User: The target is an EthD domain-containing protein from Halogranum.

Target sequence: MIKLVITLTRKEGTSFEEFKEYYLDEHVPIAEDITNLRKYTVAFALSPDRAEYDAVAELYFDSPGDLREGMESEAANAALEDIPNFAEPDAGFNMATEELVQVDRT

Starting minibinder sequence: SREYYRRLAREYRERLRRARRAGPGSEEARRLRRELDELMAETAERMVEEGDVRPADIEAARAWLEARRAGSPSAEKEAFRLFFFLVLSLQL

Folding the sequences together gives this model.
């Protein structure tokens, strides 16, 4: 599958708990409507004071074309507009990847 | 053209990291933020003039240039969206 990886750091002056709460309660309901989205996870740093980033979002698509179309959707634009409300807009990166599962014991 | 935008994306990201390390309110962070604004302006103007990027990237560049010229409070959000799309497009 194709996976878009996005890193985020909390907005200055907010706590990790405030960042996590907004992310899950306000942002996720916007982003989950992204066109062609197959799976969506948000992972939070276990030790945010020591980590490079506070969170990593992973968005899954069937193809690079589906990713491209999805990120041009109305929901994706709304999600990107919302990011500066709770995260530092210039603090992270995005990376489009092909995920190849090496081990799965779930 | 893709090499040009890749170099700009790396330079932009490097200055962002330095600004964050210098701390908010520092003179160095303010100087770096001004350099970032100017770098993005040069990049956005090139996108519009050359048209050598995807249509969505050109639209984001136009939106940001308009917001920047007007002194709009939305300029920061438009800059983030432009940079996000640029980095994504370079990978696809």
């Amino acid at each position: 599958m194709i996976k878009l990886v996005i890193t985020l750091t909390r907005k200055e002056g907010t706590s990790f708990e405030e960042f996590k709460e907004y992310y899950l309660d306000e942002h996720v309901p916007i982003a989950e409507d992204i066109t062609n989205l197959r799976k969506y996870t948000v992972a939070f740093a276990l030790s945010p004071d020591r980590a490079e980033y506070d969170a990593v979002a992973e968005l899954y698509f069937d193809s690079p074309g589906d990713l491209r179309e999805g990120m041009e959707s109305e929901a994706a634009n709304a999600a990107l507009e919302d990011i500066p409300n709770f995260a530092e807009p210039d603090a992270g990166f995005n990376m489009a990847t092909e995920e190849l599962v090496q081990v799965d014991r779930t | 053209s893709r090499e040009y935008y890749r170099r700009l994306a790396r330079e932009y990201r490097e200055r962002l990291r330095r600004a964050r390390r210098a701390g908010p309110g520092s003179e160095e962070a303010r100087r770096l933020r001004r350099e970032l604004d100017e770098l993005m302006a040069e990049t956005a103007e090139r996108m519009v003039e050359e048209g050598d990027v995807r249509p969505a990237d050109i639209e984001a560049a136009r939106a940001w240039l308009e917001a920047r010229r007007a002194g709009s409070p939305s300029a920061e959000k438009e800059a983030f969206r432009l940079f996000f799309f640029l980095v994504l497009s370079l990978q696809l």

All structures and binding outcomes here are computed predictions rather than measurements.

Binder L16 rests against target D90, and binder E76 against target P89. Would L16R+E76M hurt the binder's grip?

Model: Yes, it is predicted to weaken binding. R16 still meets D90 but forms no salt bridge, and M76 has no lasting target contact. Losing the contact with P89 may contribute, though either mutation could be responsible.

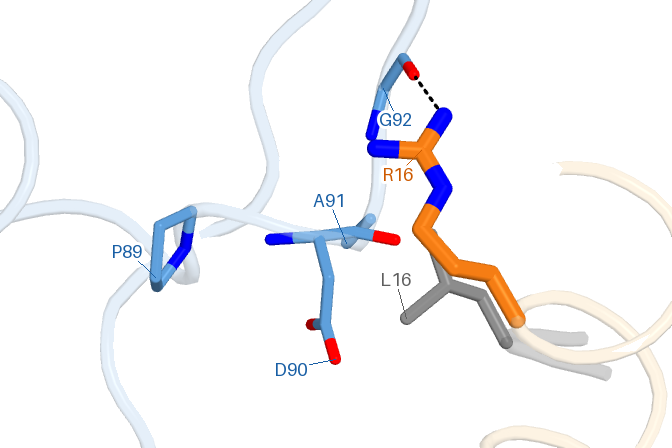
L16R near target D90, with the old side chain gray, the new one orange and target residues blue. These views use one predicted model apiece and draw its polar contacts as dashes; the description keeps to bonds found in a majority of the models.

User: Binder R81 lies against target L80. Binder Q91 hydrogen-bonds to target N94 and to the backbone of N94 and A96, and touches M95. Can R81E+Q91E out-bind the incumbent, still the starting design?

Model: No, it is predicted to fall far short, with no reliable placement on the target. Glutamate lacks glutamine's hydrogen-bond-donating amide, and the new charge at binder position 81 may repel the target's own E81.

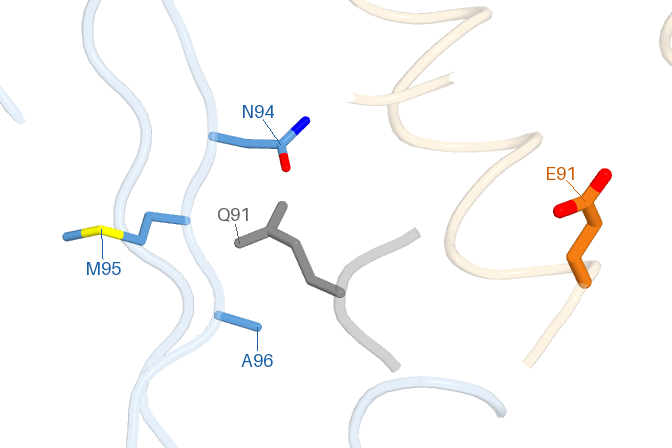
Q91E laid onto the earlier design's pose, beside target N94, M95 and A96.

User: Binder E76 touches target P89, and binder R81 touches target L80. Does E76T+R81W leave binding unchanged?

Model: No, predicted binding goes down. T76 keeps P89, and W81 meets target N77, L80 and E81 and hydrogen-bonds to the L80 backbone. However, binder A56 loses target E72, so the bulky ring may disturb the fit elsewhere.

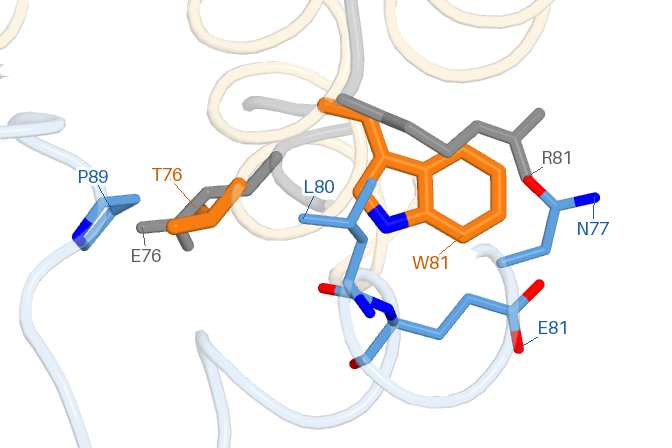
R81W and E76T with target N77, L80, E81 and P89.

User: Binder R54 lies against target R68 and forms a salt bridge with E72, while binder Q91 bonds to the target strand at N94 and A96. What does R54Y+Q91I do to binding?

Model: Decline. The predicted loss is large, and the pose becomes uncertain. Isoleucine cannot make glutamine's side-chain hydrogen bonds, and tyrosine cannot keep the salt bridge. Either loss could matter.

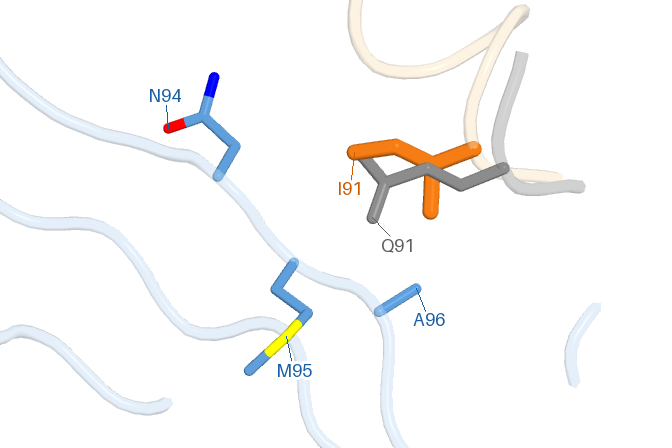
Q91I beside target N94, M95 and A96.

User: Does E76W+R81Y, replacing the binder residues against target P89 and L80, lose affinity?

Model: Yes, much of the predicted affinity is lost, and no dependable pose emerges. Two large rings may crowd this side of the interface.

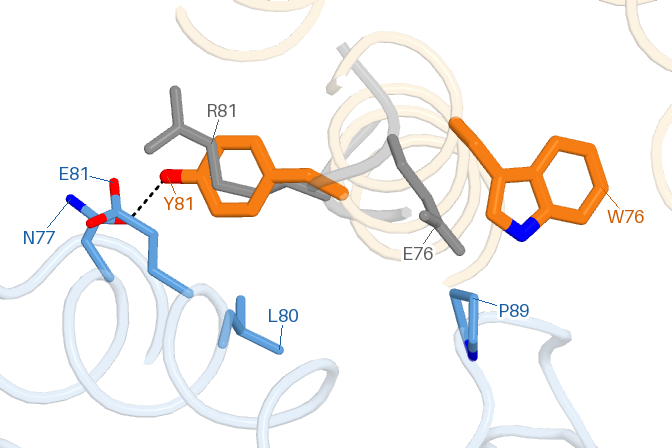
R81Y and E76W near target N77, L80, E81 and P89.

User: Binder R13 touches target F93, and binder R81 touches target L80. Would R13H+R81K hurt the grip?

Model: No, binding is expected to hold about steady, so the incumbent stays. H13 lets go of F93, while K81 keeps L80, hydrogen-bonds to target N77 and forms a salt bridge with target E81. A flexible, positive side chain seems to suit that spot, though small gains and losses elsewhere blur the picture.

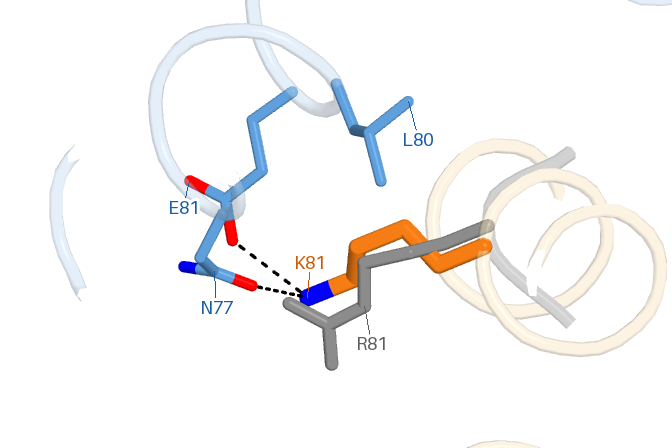
R81K with target N77, L80 and E81.

User: Binder R20 rests on target A91, and binder R54 contacts target R68 and E72. Can R20M+R54Q out-bind the incumbent?

Model: No, the prediction is roughly a tie, and the incumbent remains. M20 touches both D90 and A91. Q54 stays against R68, giving up the E72 salt bridge but also removing a positive charge beside R68, so those effects may cancel.

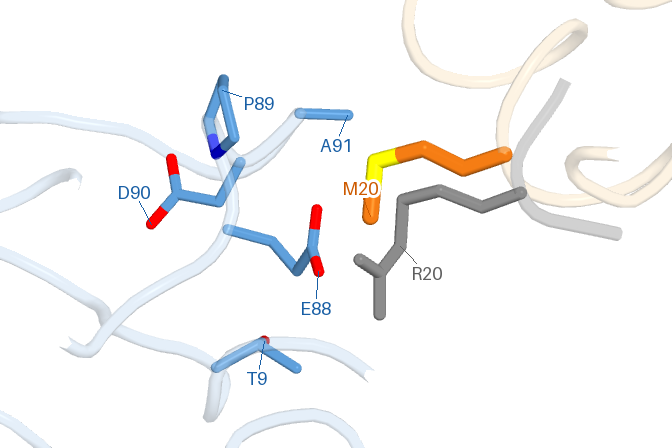
R20M beside target E88, P89, D90 and A91.

User: Binder F84, on the fourth helix, sits among target I6, M71, L80 and N94, with a backbone hydrogen bond to N94. Does F84Y leave binding unchanged?

Model: No, predicted binding goes down, and the pose is no longer trustworthy. The only addition is a hydroxyl, which probably fits poorly in this largely hydrophobic pocket.

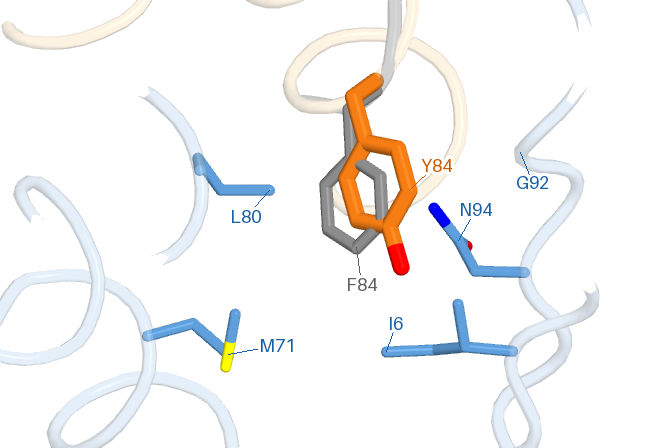
F84Y among target I6, M71, L80 and N94.

User: With binder F84 in that pocket and binder L92 against target R68, what verdict describes F84D+L92E?

Model: Decline. Modelled binding drops sharply, with no credible pose. E92 could in principle pair with R68, but aspartate at 84 would remove the ring and bury a charge among nonpolar side chains, which is the likelier problem.

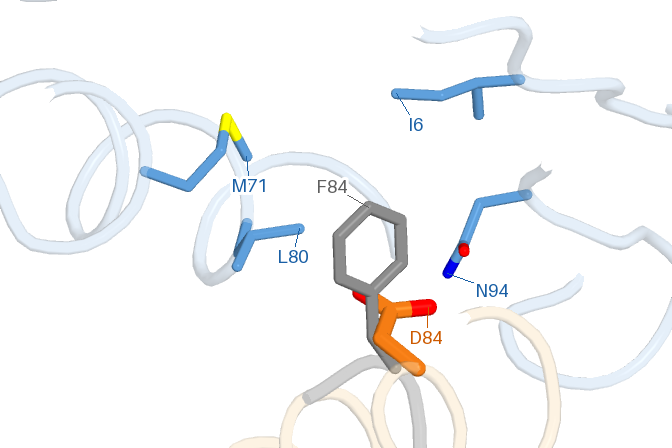
F84D laid onto the earlier design's pose, among target I6, M71, L80 and N94.

User: Does F84N, alone in the same pocket, lose affinity?

Model: Yes, predicted affinity falls steeply, again without a reliable pose. Even an uncharged polar replacement fares badly, suggesting that the pocket needs phenylalanine's nonpolar bulk.

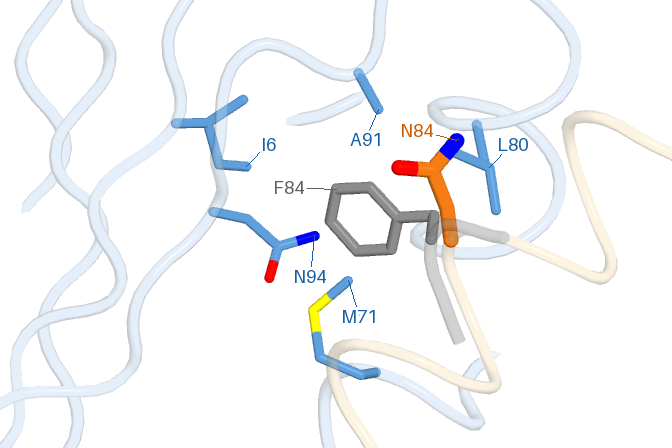
F84N among target I6, M71, L80 and N94.

User: Binder V87 leans on target N94. Would V87T hurt the grip?

Model: No, it is predicted to improve it, and this variant becomes the incumbent. T87 hydrogen-bonds to N94, although binder F84 loses its backbone bond to that residue. Threonine keeps valine's branched shape while offering a hydroxyl to a polar neighbor, which probably explains the gain.

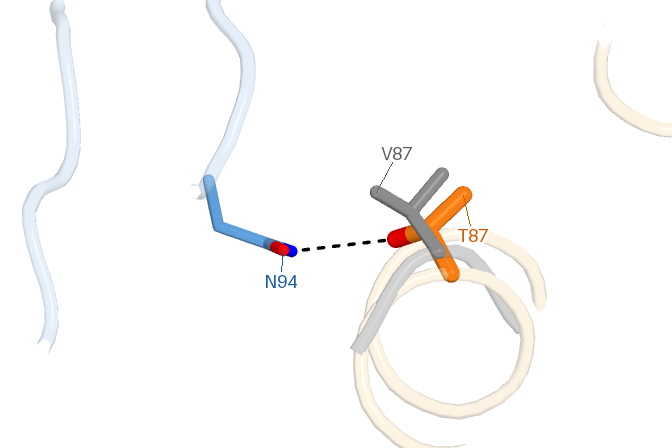
V87T beside target N94.

User: Binder G23, in a loop, and F83, on the fourth helix, have no consistent target contacts. Can G23R+F83Q out-bind the incumbent?

Model: No, it falls far short in the prediction. R23 makes no lasting contact, Q83 only grazes target P89 and D90, and contacts shift around binder R20 and R54. These changes hardly explain so large a drop. The original residues may help hold the binder's own shape.

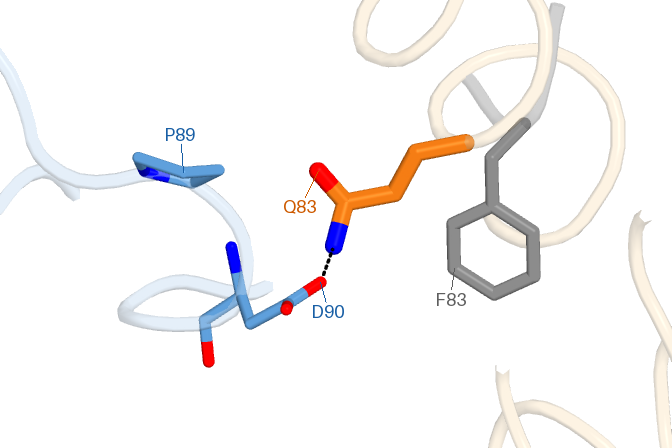
F83Q near target P89 and D90.

User: Binder R20 now hydrogen-bonds to the backbone of target A91, and binder L88 nestles against target L67 and M71. Does R20L+L88E leave binding unchanged?

Model: No, predicted binding goes far down, and no convincing pose remains. A nonpolar residue at 20 is tolerated in the earlier R20M variant, so suspicion falls mainly on placing a charge against hydrophobic L67 and M71.

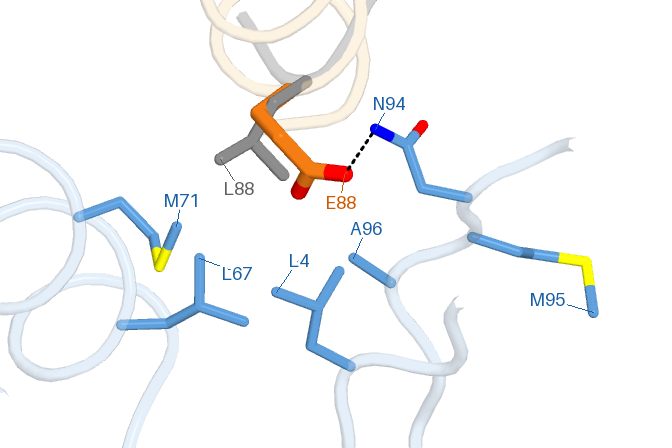
L88E near target L4, L67 and M71.

User: In the incumbent, binder R81 hydrogen-bonds to target N77 and touches L80, and binder F84 fills the pocket beside target I6 and M71. How does R81H+F84W affect binding?

Model: Decline. The computed drop is large, even though W84 keeps the pocket contacts and regains the backbone bond to N94. H81 touches target L80 and E81 but loses the N77 bond. That loss or an overfilled pocket could be responsible.

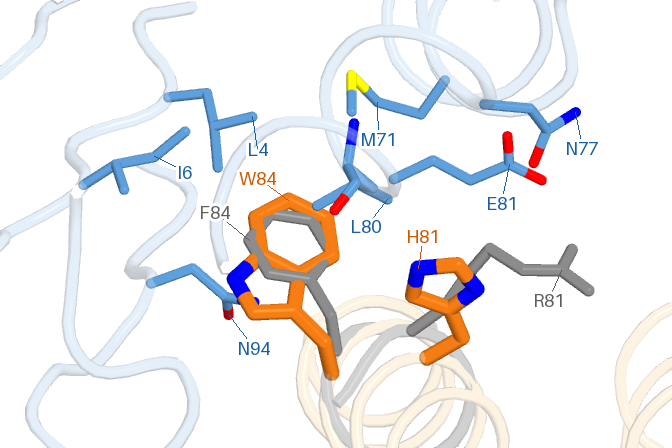
F84W and R81H with target I6, M71, N77, L80, E81 and N94.

User: Binder R33 forms a salt bridge with target D90, and binder R54 forms one with target E72 while lying close to R68. Does R33H+R54D lose affinity?

Model: Yes, predicted affinity drops. D54 trades the bridge with E72 for one with R68, and H33 loses hold of D90. Since the R54Q variant gives up E72 and still ties, the lost D90 bridge is the likelier cause.

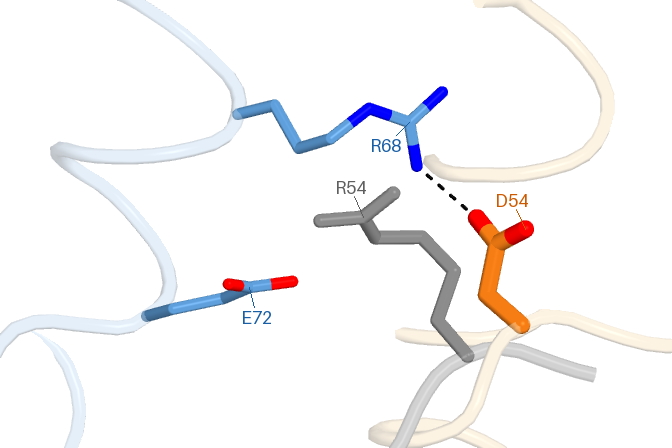
R54D with target R68 and E72.

User: Binder R13 now only brushes target F93, and binder E78 sits near target E81. Would R13K+E78L hurt the grip?

Model: No, it is expected to improve it, and both mutations join V87T in the incumbent. K13 has no stable target contact. L78 rests against target E81, which now also forms a salt bridge with binder R81. Removing repulsion between the glutamates plausibly helps, although E78L is not tested alone.

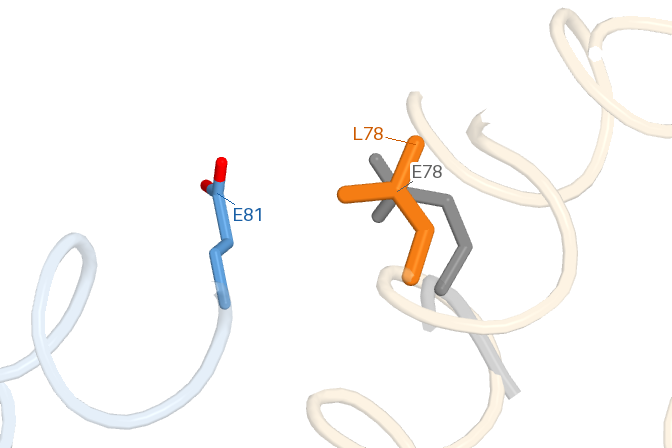
E78L beside target E81.

User: Binder F85 touches target L80, and binder L88 touches target L67 and M71. Can F85Y+L88S out-bind the incumbent?

Model: No, it is predicted to fall well behind, and the binder shifts on the target. Y85 loses L80, while S88 leaves L67 and M71 and just skims N94. Both mutations add polarity, probably undermining the hydrophobic contacts that seat the helix.

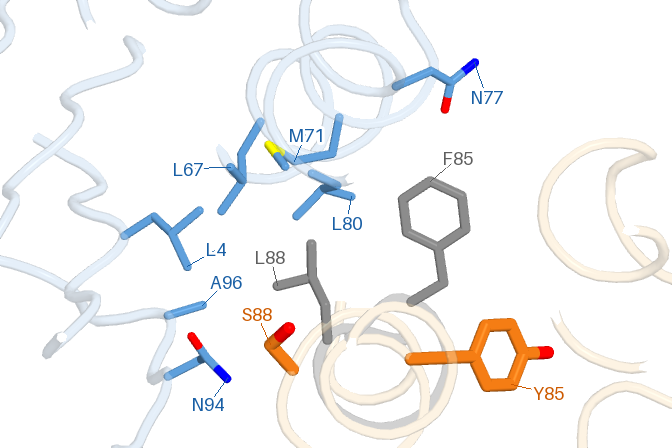
L88S and F85Y near target L67, M71, L80 and N94.

User: Binder L16 touches target D90, while binder S74 has no regular target contact. Does L16V+S74D leave binding unchanged?

Model: No, predicted binding goes up, and both mutations enter the incumbent. V16 still touches D90, and D74 has no lasting target contact, so the contacts do not explain the gain. Aspartate near the start of the fourth helix might stabilize it.

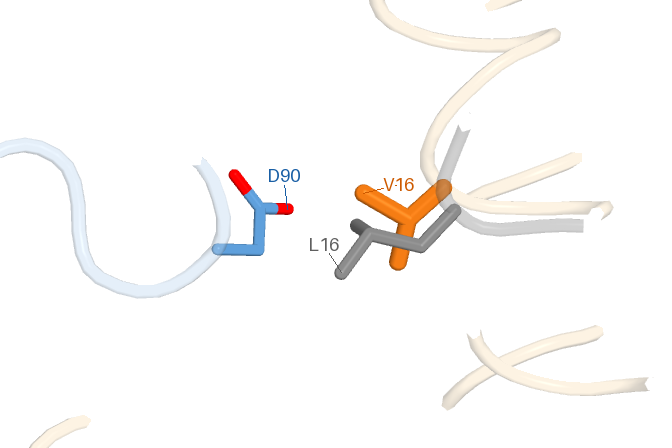
L16V beside target D90.

User: Binder F80 spans target L80, I83, P84 and P89, and binder F85 also touches target L80. What verdict describes F80L+F85I?

Model: Decline. Predicted binding is much weaker. I85 keeps its contact, but the leucine at 80 reaches only P84 and P89, losing target L80 and I83. Despite some new contacts elsewhere, the smaller side chains probably cover this patch too poorly.

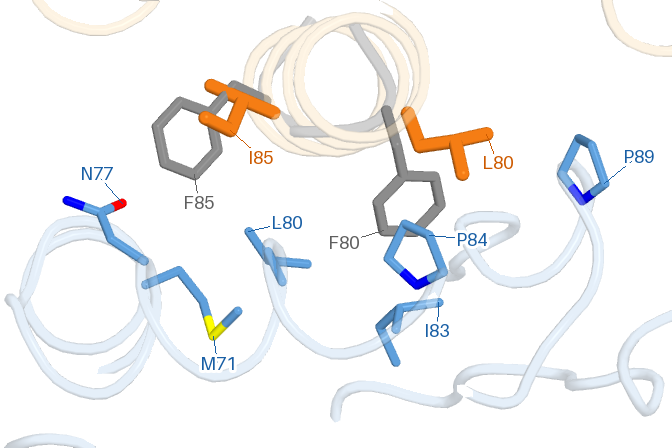
F80L and F85I near target L80, I83, P84 and P89.

User: Which design is best overall?

Model: The incumbent carrying R13K+L16V+S74D+E78L+V87T. It is predicted to bind far better than the starting design, and its modelled interface is confident.

Final sequence: SREYYRRLAREYKERVRRARRAGPGSEEARRLRRELDELMAETAERMVEEGDVRPADIEAARAWLEARRAGSPDAEKLAFRLFFFLTLSLQL

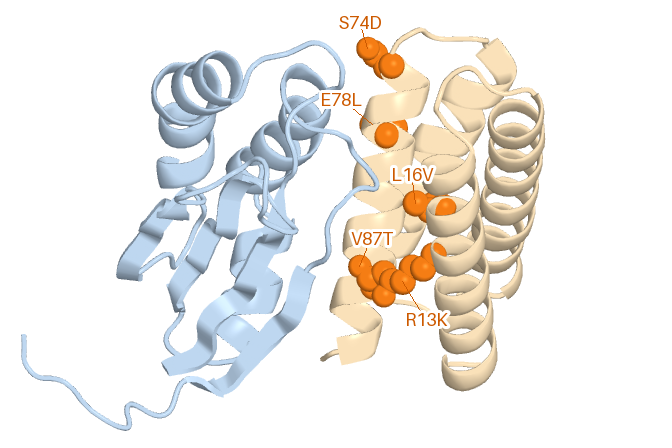
The final complex, with the target pale blue, the binder pale orange and side chains that differ from the start as orange spheres.

User: What does this target want from a binder?

Model: The predictions favor a hydrophobic face on the binder's fourth helix. F84 fills the pocket of target I6, M71 and L80, and has the clearest support from single mutations. Paired mutations also point to keeping binder F80 across target L80, I83, P84 and P89, binder F85 against target L80, and binder L88 against target L67 and M71.

Around that core, they favor matched polar groups: binder T87 bonding to target N94, Q91 bonding to the strand at N94 and A96, and R33 pairing with D90. Near target E81, they favor arginine or lysine at binder position 81 and an uncharged residue such as leucine at 78. Binder positions 13, 20 and 54 appear more forgiving.

They disfavor polar or charged residues in the hydrophobic core, smaller replacements for its phenylalanines, and rings at binder position 81. Residues without steady target contacts also deserve caution, since changing G23 and F83 together sharply lowers predicted binding.